How do you grip a protein surface where greasy leucines lie among charged arginines and acids? That is the problem posed by this mostly helical site on a TetR family transcriptional regulator. Every structure and outcome here is a computational prediction, not an experimental measurement.

The target: MSSTPIGNSSPLIATDATPPSHAERLGAARRALILEAAQRVFARDGLAQASLRAIAREAGCTTGAIYPWFGNKEALYAALLETSLDRLREQLAQTLSQADNATAARAVAGAFYDYYAQRPAELSLGFYLFQGLAPRGLGPELDRGLNTRLSLCVTLLGHGLARTRPGCDVVLERMQMFTYLSGLLLLLHTGRLKSLAQNAEALLDAHCRNLETLP

The starting minibinder: MTAKEILDKAEEDVEIFLRQIRFMIRRGASPEELEQEMEDFLLLYSHYLKRAIREYEKELKERR

Predicted starting complex, target first:
Amino acid sequence: MSSTPIGNSSPLIATDATPPSHAERLGAARRALILEAAQRVFARDGLAQASLRAIAREAGCTTGAIYPWFGNKEALYAALLETSLDRLREQLAQTLSQADNATAARAVAGAFYDYYAQRPAELSLGFYLFQGLAPRGLGPELDRGLNTRLSLCVTLLGHGLARTRPGCDVVLERMQMFTYLSGLLLLLHTGRLKSLAQNAEALLDAHCRNLETLP
Amino acid sequence: MTAKEILDKAEEDVEIFLRQIRFMIRRGASPEELEQEMEDFLLLYSHYLKRAIREYEKELKERR
Repeated sequence: MSSTPIGNSSPLIATDATPPSHAERLGAARRALILEAAQRVFARDGLAQASLRAIAREAGCTTGAIYPWFGNKEALYAALLETSLDRLREQLAQTLSQADNATAARAVAGAFYDYYAQRPAELSLGFYLFQGLAPRGLGPELDRGLNTRLSLCVTLLGHGLARTRPGCDVVLERMQMFTYLSGLLLLLHTGRLKSLAQNAEALLDAHCRNLETLP
Repeated sequence: MTAKEILDKAEEDVEIFLRQIRFMIRRGASPEELEQEMEDFLLLYSHYLKRAIREYEKELKERR
């Protein structure tokens, strides 16, 4: 049972302090279990080979238990990626609120890197959409929401750059930083940095030092 | 950092944000692009305010 704040807000149970019902808590727990199972299935099989039946089996439920929440696997995939990008955005903003101006660009680049270095399954979700050399999508509505969320993360990289390098072309440089981070994380994730005898953190540190010394 | 110092940094970031918005308008940015910059700034600013409030609570407890 969640506690209900009863202070001076009201004797009425009409505020955001109203606790969720038992049915609402069960529904939220079920949805979370379905999403966790879906993440494992997508990480294992990719979007193309995943199925709602496989996800239901992984979650220990029927496909009928999934349909109230998600109409298809693309909706599940989008929900996972949206949650991942929202969490990244929160972490980037929190990091920036704590950073000194001189190192703000380094701080936000490091937070972006650390987020995915610690969460390879979430990184795989993002990279799977680029399977092959052609862009792939989940449909126009889902793609628009995902692109908006990604754009918000990239914009926060730009805010860090603006603090560290006043007067820079922030729109261009945030895309350069995103491109660098994406490539670094891809090479880390695929084992290519190890094959080339390179250390990801050392490369990131060098990139940030160069960035901090540019006019 | 003290609560005051956190709020001072937040104020500095408002100035940076406004300069970015003016630059984007001069470059012909769409209203949608400007709204995205605003949404991120509001998120960042909310983190400054939450941190400042938490730090102020600590300062009040230390006075007691």

The binder has 64 residues, so every higher number below belongs to the target. Each round is compared with the baseline, the best design so far.

Round 1. How is the favourability of binding affected by swapping lysine 9 and aspartate 40 to tryptophan?

Prediction: It is about the same, so the baseline stays. On binder helix 1, Lys9 pairs with the target's Asp100; on helix 2, Asp40 pairs with Arg89. Both salt bridges go, and the binder sits differently, with Trp9 against Leu96 and Ser97, and Trp40 against Ser151 and Leu152. New packing may offset the losses.

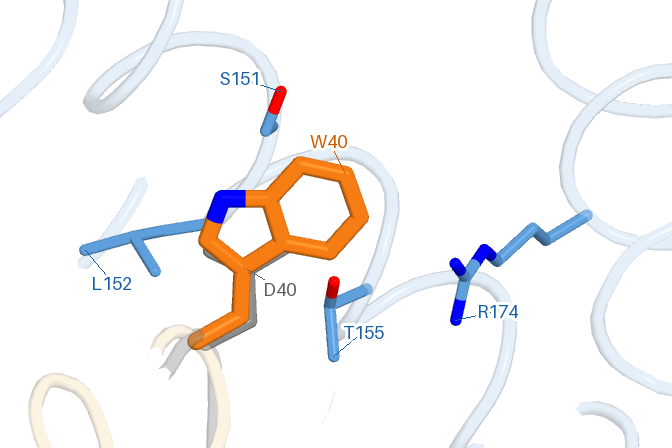
Aspartate 40 to tryptophan, with the old binder overlaid on the new pose: old side chain gray, new orange, and target Ser151, Leu152, Thr155 and Arg174 blue. Only one of the repeated predictions is pictured each time, with dashes for its possible hydrogen bonds; the discussion ignores those that don't recur across predictions.

Round 2. Does swapping leucine 43 to phenylalanine and tyrosine 48 to glycine tend to improve or spoil binding?

Prediction: It tends to spoil it. On helix 2, Leu43 rests against Arg89, Glu90 and Ala93, while Tyr48 touches Ser97 and hydrogen-bonds to Arg163. The variant cannot be placed reliably; either the added ring or the deleted one could be responsible.

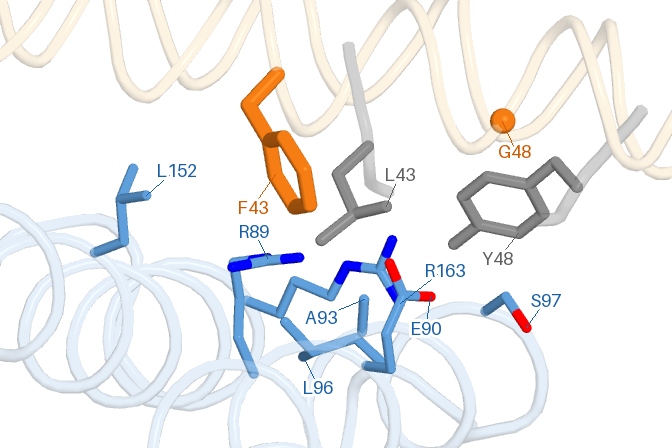
Leucine 43 to phenylalanine and tyrosine 48 to glycine, near target Arg89, Ala93, Ser97 and Arg163.

Round 3. Does the leucine 44 to isoleucine variant outperform the baseline?

Prediction: It does, and becomes the baseline. Ile44, on helix 2, keeps leucine's contacts with Ala93, Leu96 and Ser97 and also reaches Leu156 and His159. Binder Phe17 and Glu37 gain contacts with His159 too. Branching nearer the backbone apparently suits this largely nonpolar patch.

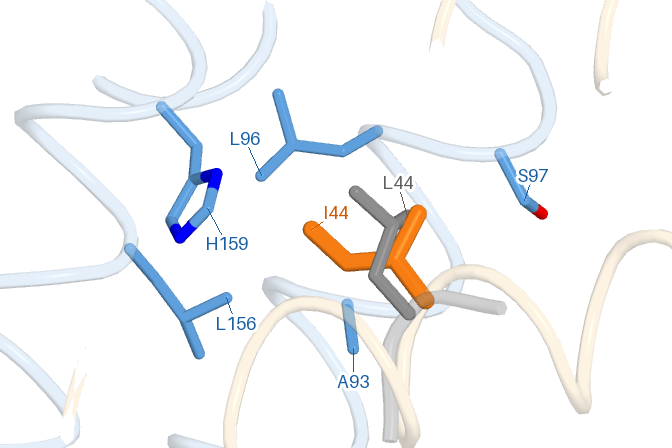
Leucine 44 to isoleucine, among target Ala93, Leu96, Ser97, Leu156 and His159.

Round 4. Would isoleucine 44 to lysine, with histidine 47 to leucine, compromise the binder's hold?

Prediction: Yes, severely, and no dependable bound arrangement emerges. Lysine would bring a charge into Ile44's greasy surroundings, while leucine, a helical turn along, cannot make His47's hydrogen bond to Glu90. Either could be costly.

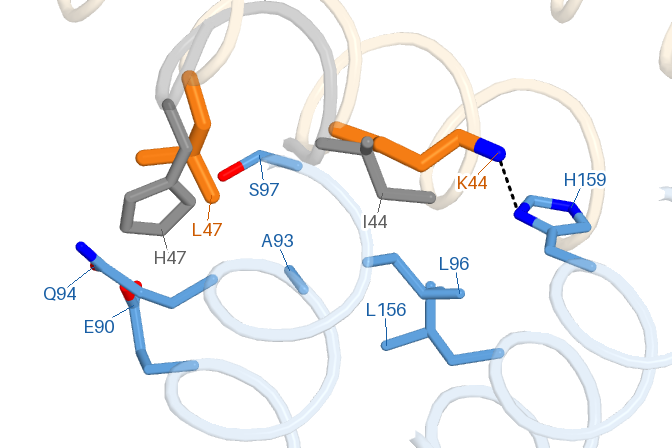
Isoleucine 44 to lysine and histidine 47 to leucine, near target Glu90, Leu96 and Leu156.

Round 5. Does aspartate 40 to tyrosine improve or worsen binding?

Prediction: It worsens it. Tyr40 still meets Leu152, Thr155 and Leu156, and trades the Arg89 salt bridge for a hydrogen bond to His159. Binder Asp13 also gains His159, but Phe17, Gln36 and Glu37 lose packing. In this pose, a large ring may crowd its neighbours.

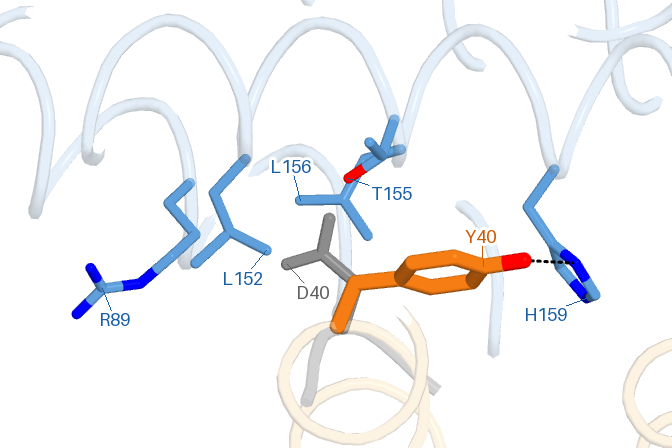
Aspartate 40 to tyrosine, beside target Arg89, Leu152, Thr155 and His159.

Round 6. What happens to the favourability of binding on swapping leucine 43 to tyrosine?

Prediction: It falls sharply, leaving the binder's placement uncertain. The space that Leu43 fills beside Arg89, Glu90 and Ala93 may not accommodate a long, rigid ring.

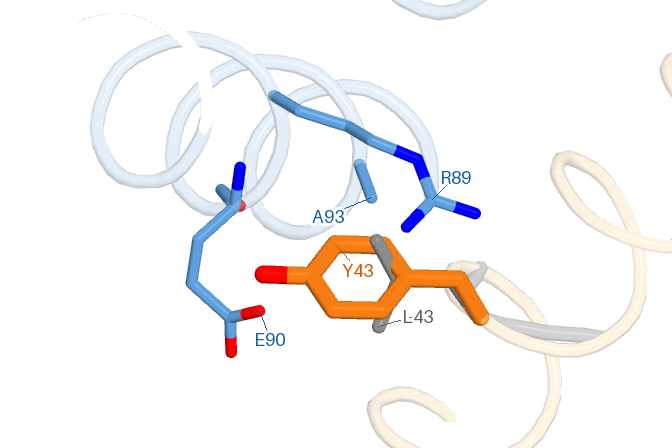
Leucine 43 to tyrosine, overlaid on the earlier pose with target Arg89, Glu90 and Ala93.

Round 7. Do phenylalanine 41 to methionine and leucine 43 to histidine tend to help or spoil binding?

Prediction: They tend to spoil it badly. Methionine removes the helix 2 ring that lies against His159, and histidine puts a polar ring in Leu43's place. Without a trustworthy model of the complex, or either swap alone, the blame cannot be divided.

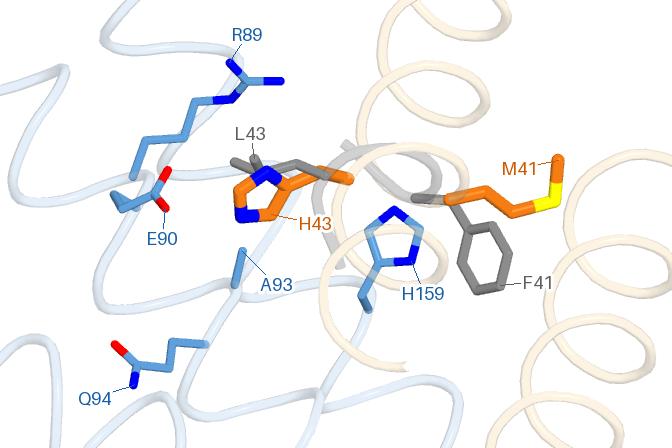
Phenylalanine 41 to methionine and leucine 43 to histidine, overlaid on the earlier pose with target Arg89, Ala93 and His159.

Round 8. Is it fair to say that aspartate 13 to glutamate beats the baseline?

Prediction: No, it falls far short, with no clear binding position. Asp13, on helix 1, forms a salt bridge with Arg163. Glutamate keeps the charge but adds a carbon, suggesting that reach matters here.

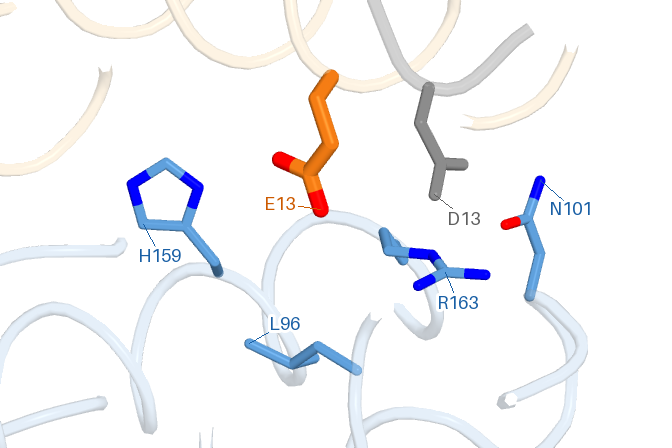
Aspartate 13 to glutamate, near target Asn101, His159 and Arg163.

Round 9. Would arginine 51 to glutamine loosen the binder's hold?

Prediction: Yes, greatly, and the variant has no convincing fit. From helix 2, Arg51 hydrogen-bonds to the Ser97 backbone and lies along Gln98. Shorter, uncharged glutamine may fail to span that gap.

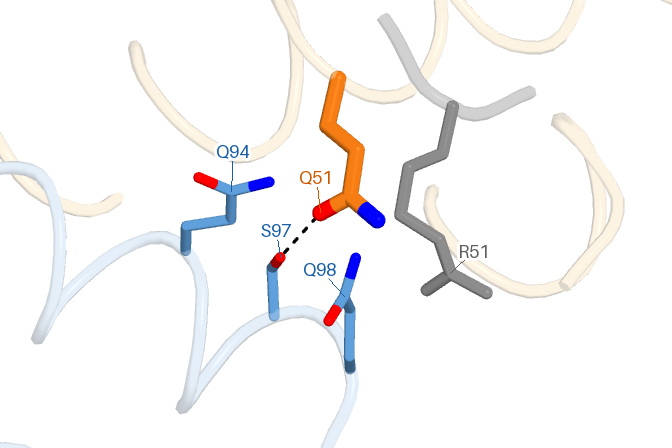
Arginine 51 to glutamine, beside target Gln94, Ser97 and Gln98.

Round 10. Is binding better or worse with serine 46 to arginine?

Prediction: Better, and the swap is kept. Ser46, on helix 2, makes no lasting contact with the target, whereas Arg46 forms a salt bridge with Glu90. That charge pairing plausibly explains the gain, though binder Phe23 also picks up Asp169.

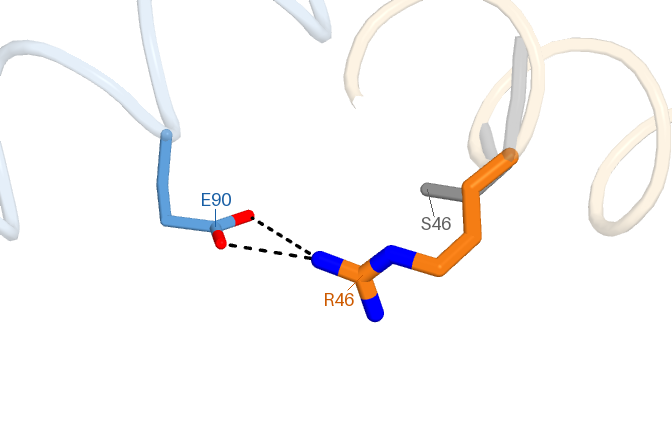
Serine 46 to arginine, with target Glu90.

Round 11. How does the favourability of binding respond to glutamine 36 to phenylalanine plus histidine 47 to methionine?

Prediction: It goes down. On helix 2, Phe36 touches Thr148, Ser151 and Leu152, and Met47 touches Glu90, Ala93 and Gln94. However, the old hydrogen bonds to Ser151 and Glu90 vanish, and binder Leu43 loses touch with Glu90. The extra packing seems not to compensate.

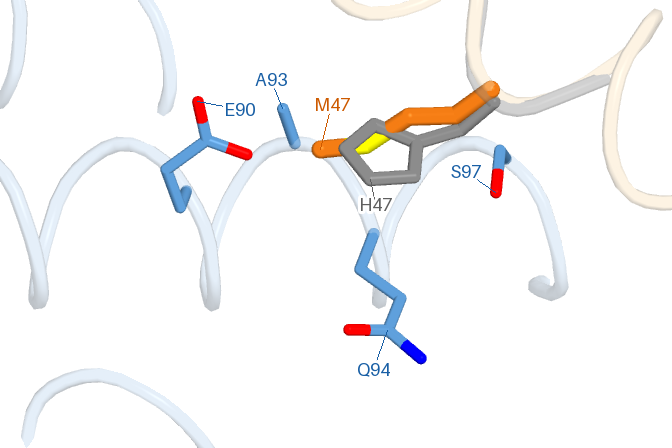
Histidine 47 to methionine, near target Glu90, Ala93 and Gln94.

Round 12. Does the isoleucine 44 to leucine variant outperform the baseline?

Prediction: No, it underperforms by a wide margin. Leu44 keeps Leu96 and Ser97 but lets go of Ala93, Leu156 and His159, and binder Gln36 loses its hydrogen bond to Ser151. Because these side chains are isomers, the result points to shape, as in round 3.

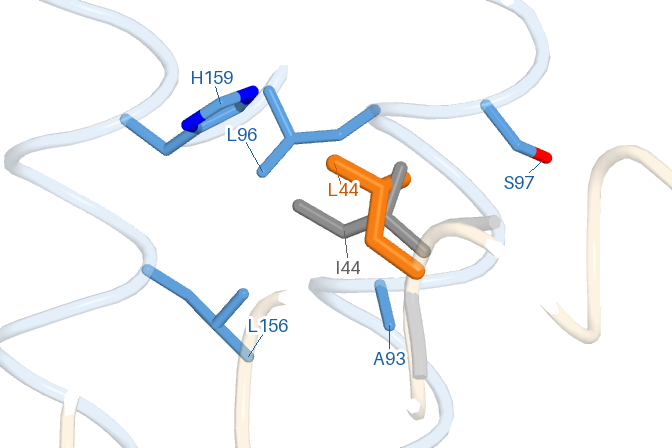
Isoleucine 44 to leucine, among target Ala93, Leu96, Ser97, Leu156 and His159.

Round 13. Would glutamate 37 to aspartate, with aspartate 40 to alanine, compromise the hold?

Prediction: Unlikely; it probably tightens, and both swaps join the baseline. Asp37, on helix 2, retains the Arg174 salt bridge but drops the hydrogen bonds to His159, which now bonds to binder Asp13. Ala40 gives up Arg89 and Leu152 while staying against Thr155 and Leu156. Smaller side chains may let the helix settle more comfortably, though neither swap can be credited alone.

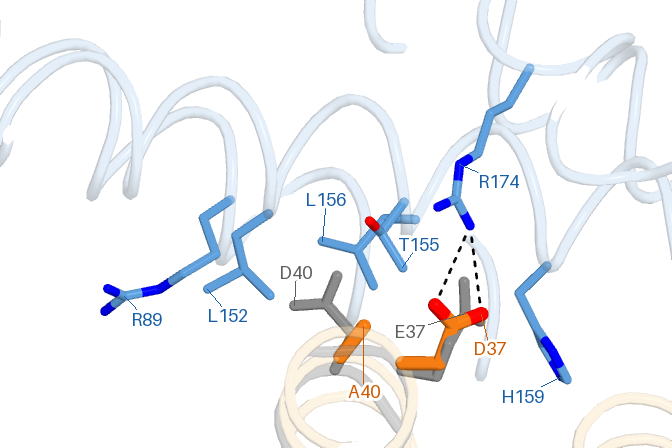
Glutamate 37 to aspartate and aspartate 40 to alanine, near target Thr155, Leu156, His159 and Arg174.

Round 14. Do histidine 47 to threonine and tyrosine 48 to serine tend to improve or spoil binding?

Prediction: They tend to spoil it severely. Thr47 touches Gln94 and Ser97 but lacks the hydrogen bond to Glu90, and Ser48 only grazes Ser97, where tyrosine rests against it. On helix 1, Lys9 loses its Asp100 salt bridge and Asp13 loses His159. Despite some new contacts, the shortened pair probably leaves this stretch underfilled.

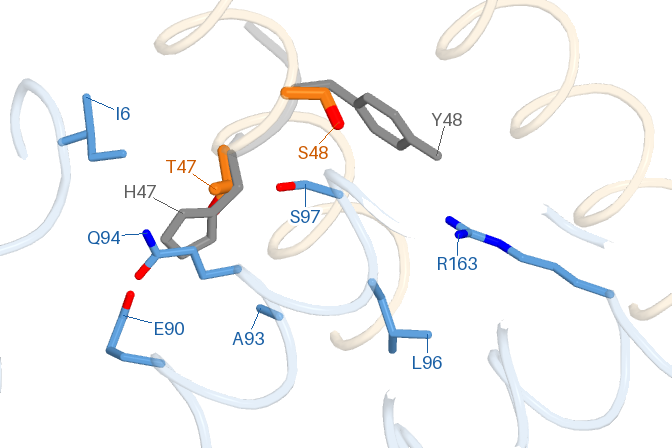
Histidine 47 to threonine and tyrosine 48 to serine, beside target Glu90, Gln94 and Ser97.

Round 15. Does phenylalanine 41 to leucine improve or worsen binding?

Prediction: It worsens it. Leu41 still touches His159, but binder Asp13 no longer does, and Leu43 trades Leu152 for Ala93. An aromatic ring may be better at holding the target's histidine in place.

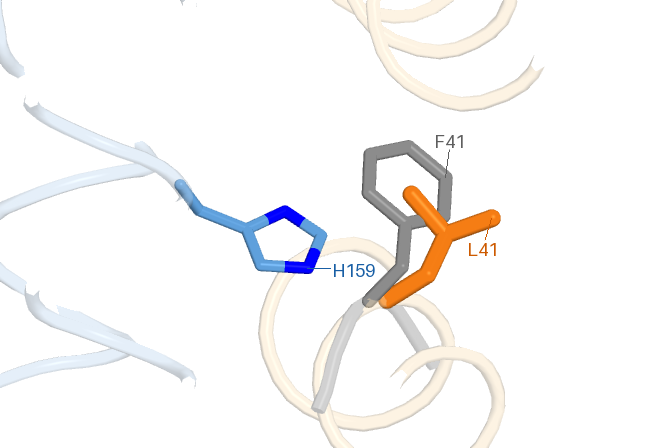
Phenylalanine 41 to leucine, with target His159.

The best design is the one from round 13, carrying Asp37, Ala40, Ile44 and Arg46, and it is predicted to bind far better than the start.

Its sequence: MTAKEILDKAEEDVEIFLRQIRFMIRRGASPEELEQDMEAFLLIYRHYLKRAIREYEKELKERR

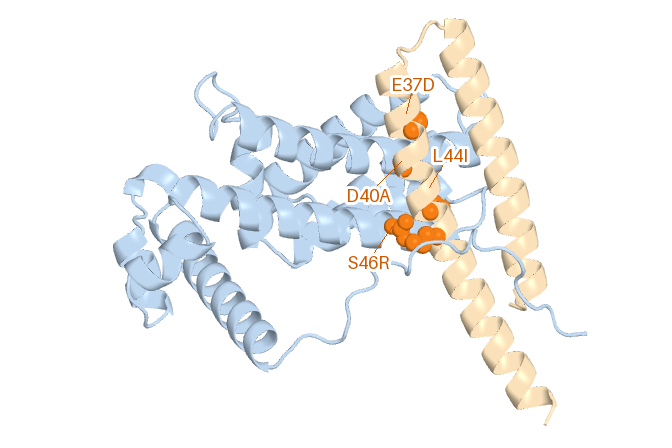
The final complex, target pale blue and binder pale orange, with side chains that differ from the start as orange spheres.

So what does this target want? The predictions favour a closely fitted nonpolar centre on binder helix 2: branched Ile44 spanning Leu96 and Leu156, aromatic Phe41 against His159, and aliphatic Leu43 beside Arg89. Small Ala40 and short, acidic Asp37 are favoured as a pair.

Around that centre, they favour polar partners of suitable length: Asp13 for Arg163, Arg46 for Glu90, and Arg51 for the Ser97 backbone. His47 and Tyr48 look worth keeping, although neither is changed alone.

They argue against rings at binder position 43, tyrosine at 40, leucine at 41 or 44 and, less certainly, a charge at 44. Even lengthening Asp13 by a single carbon is predicted to cost dearly, so match shape and reach as carefully as charge.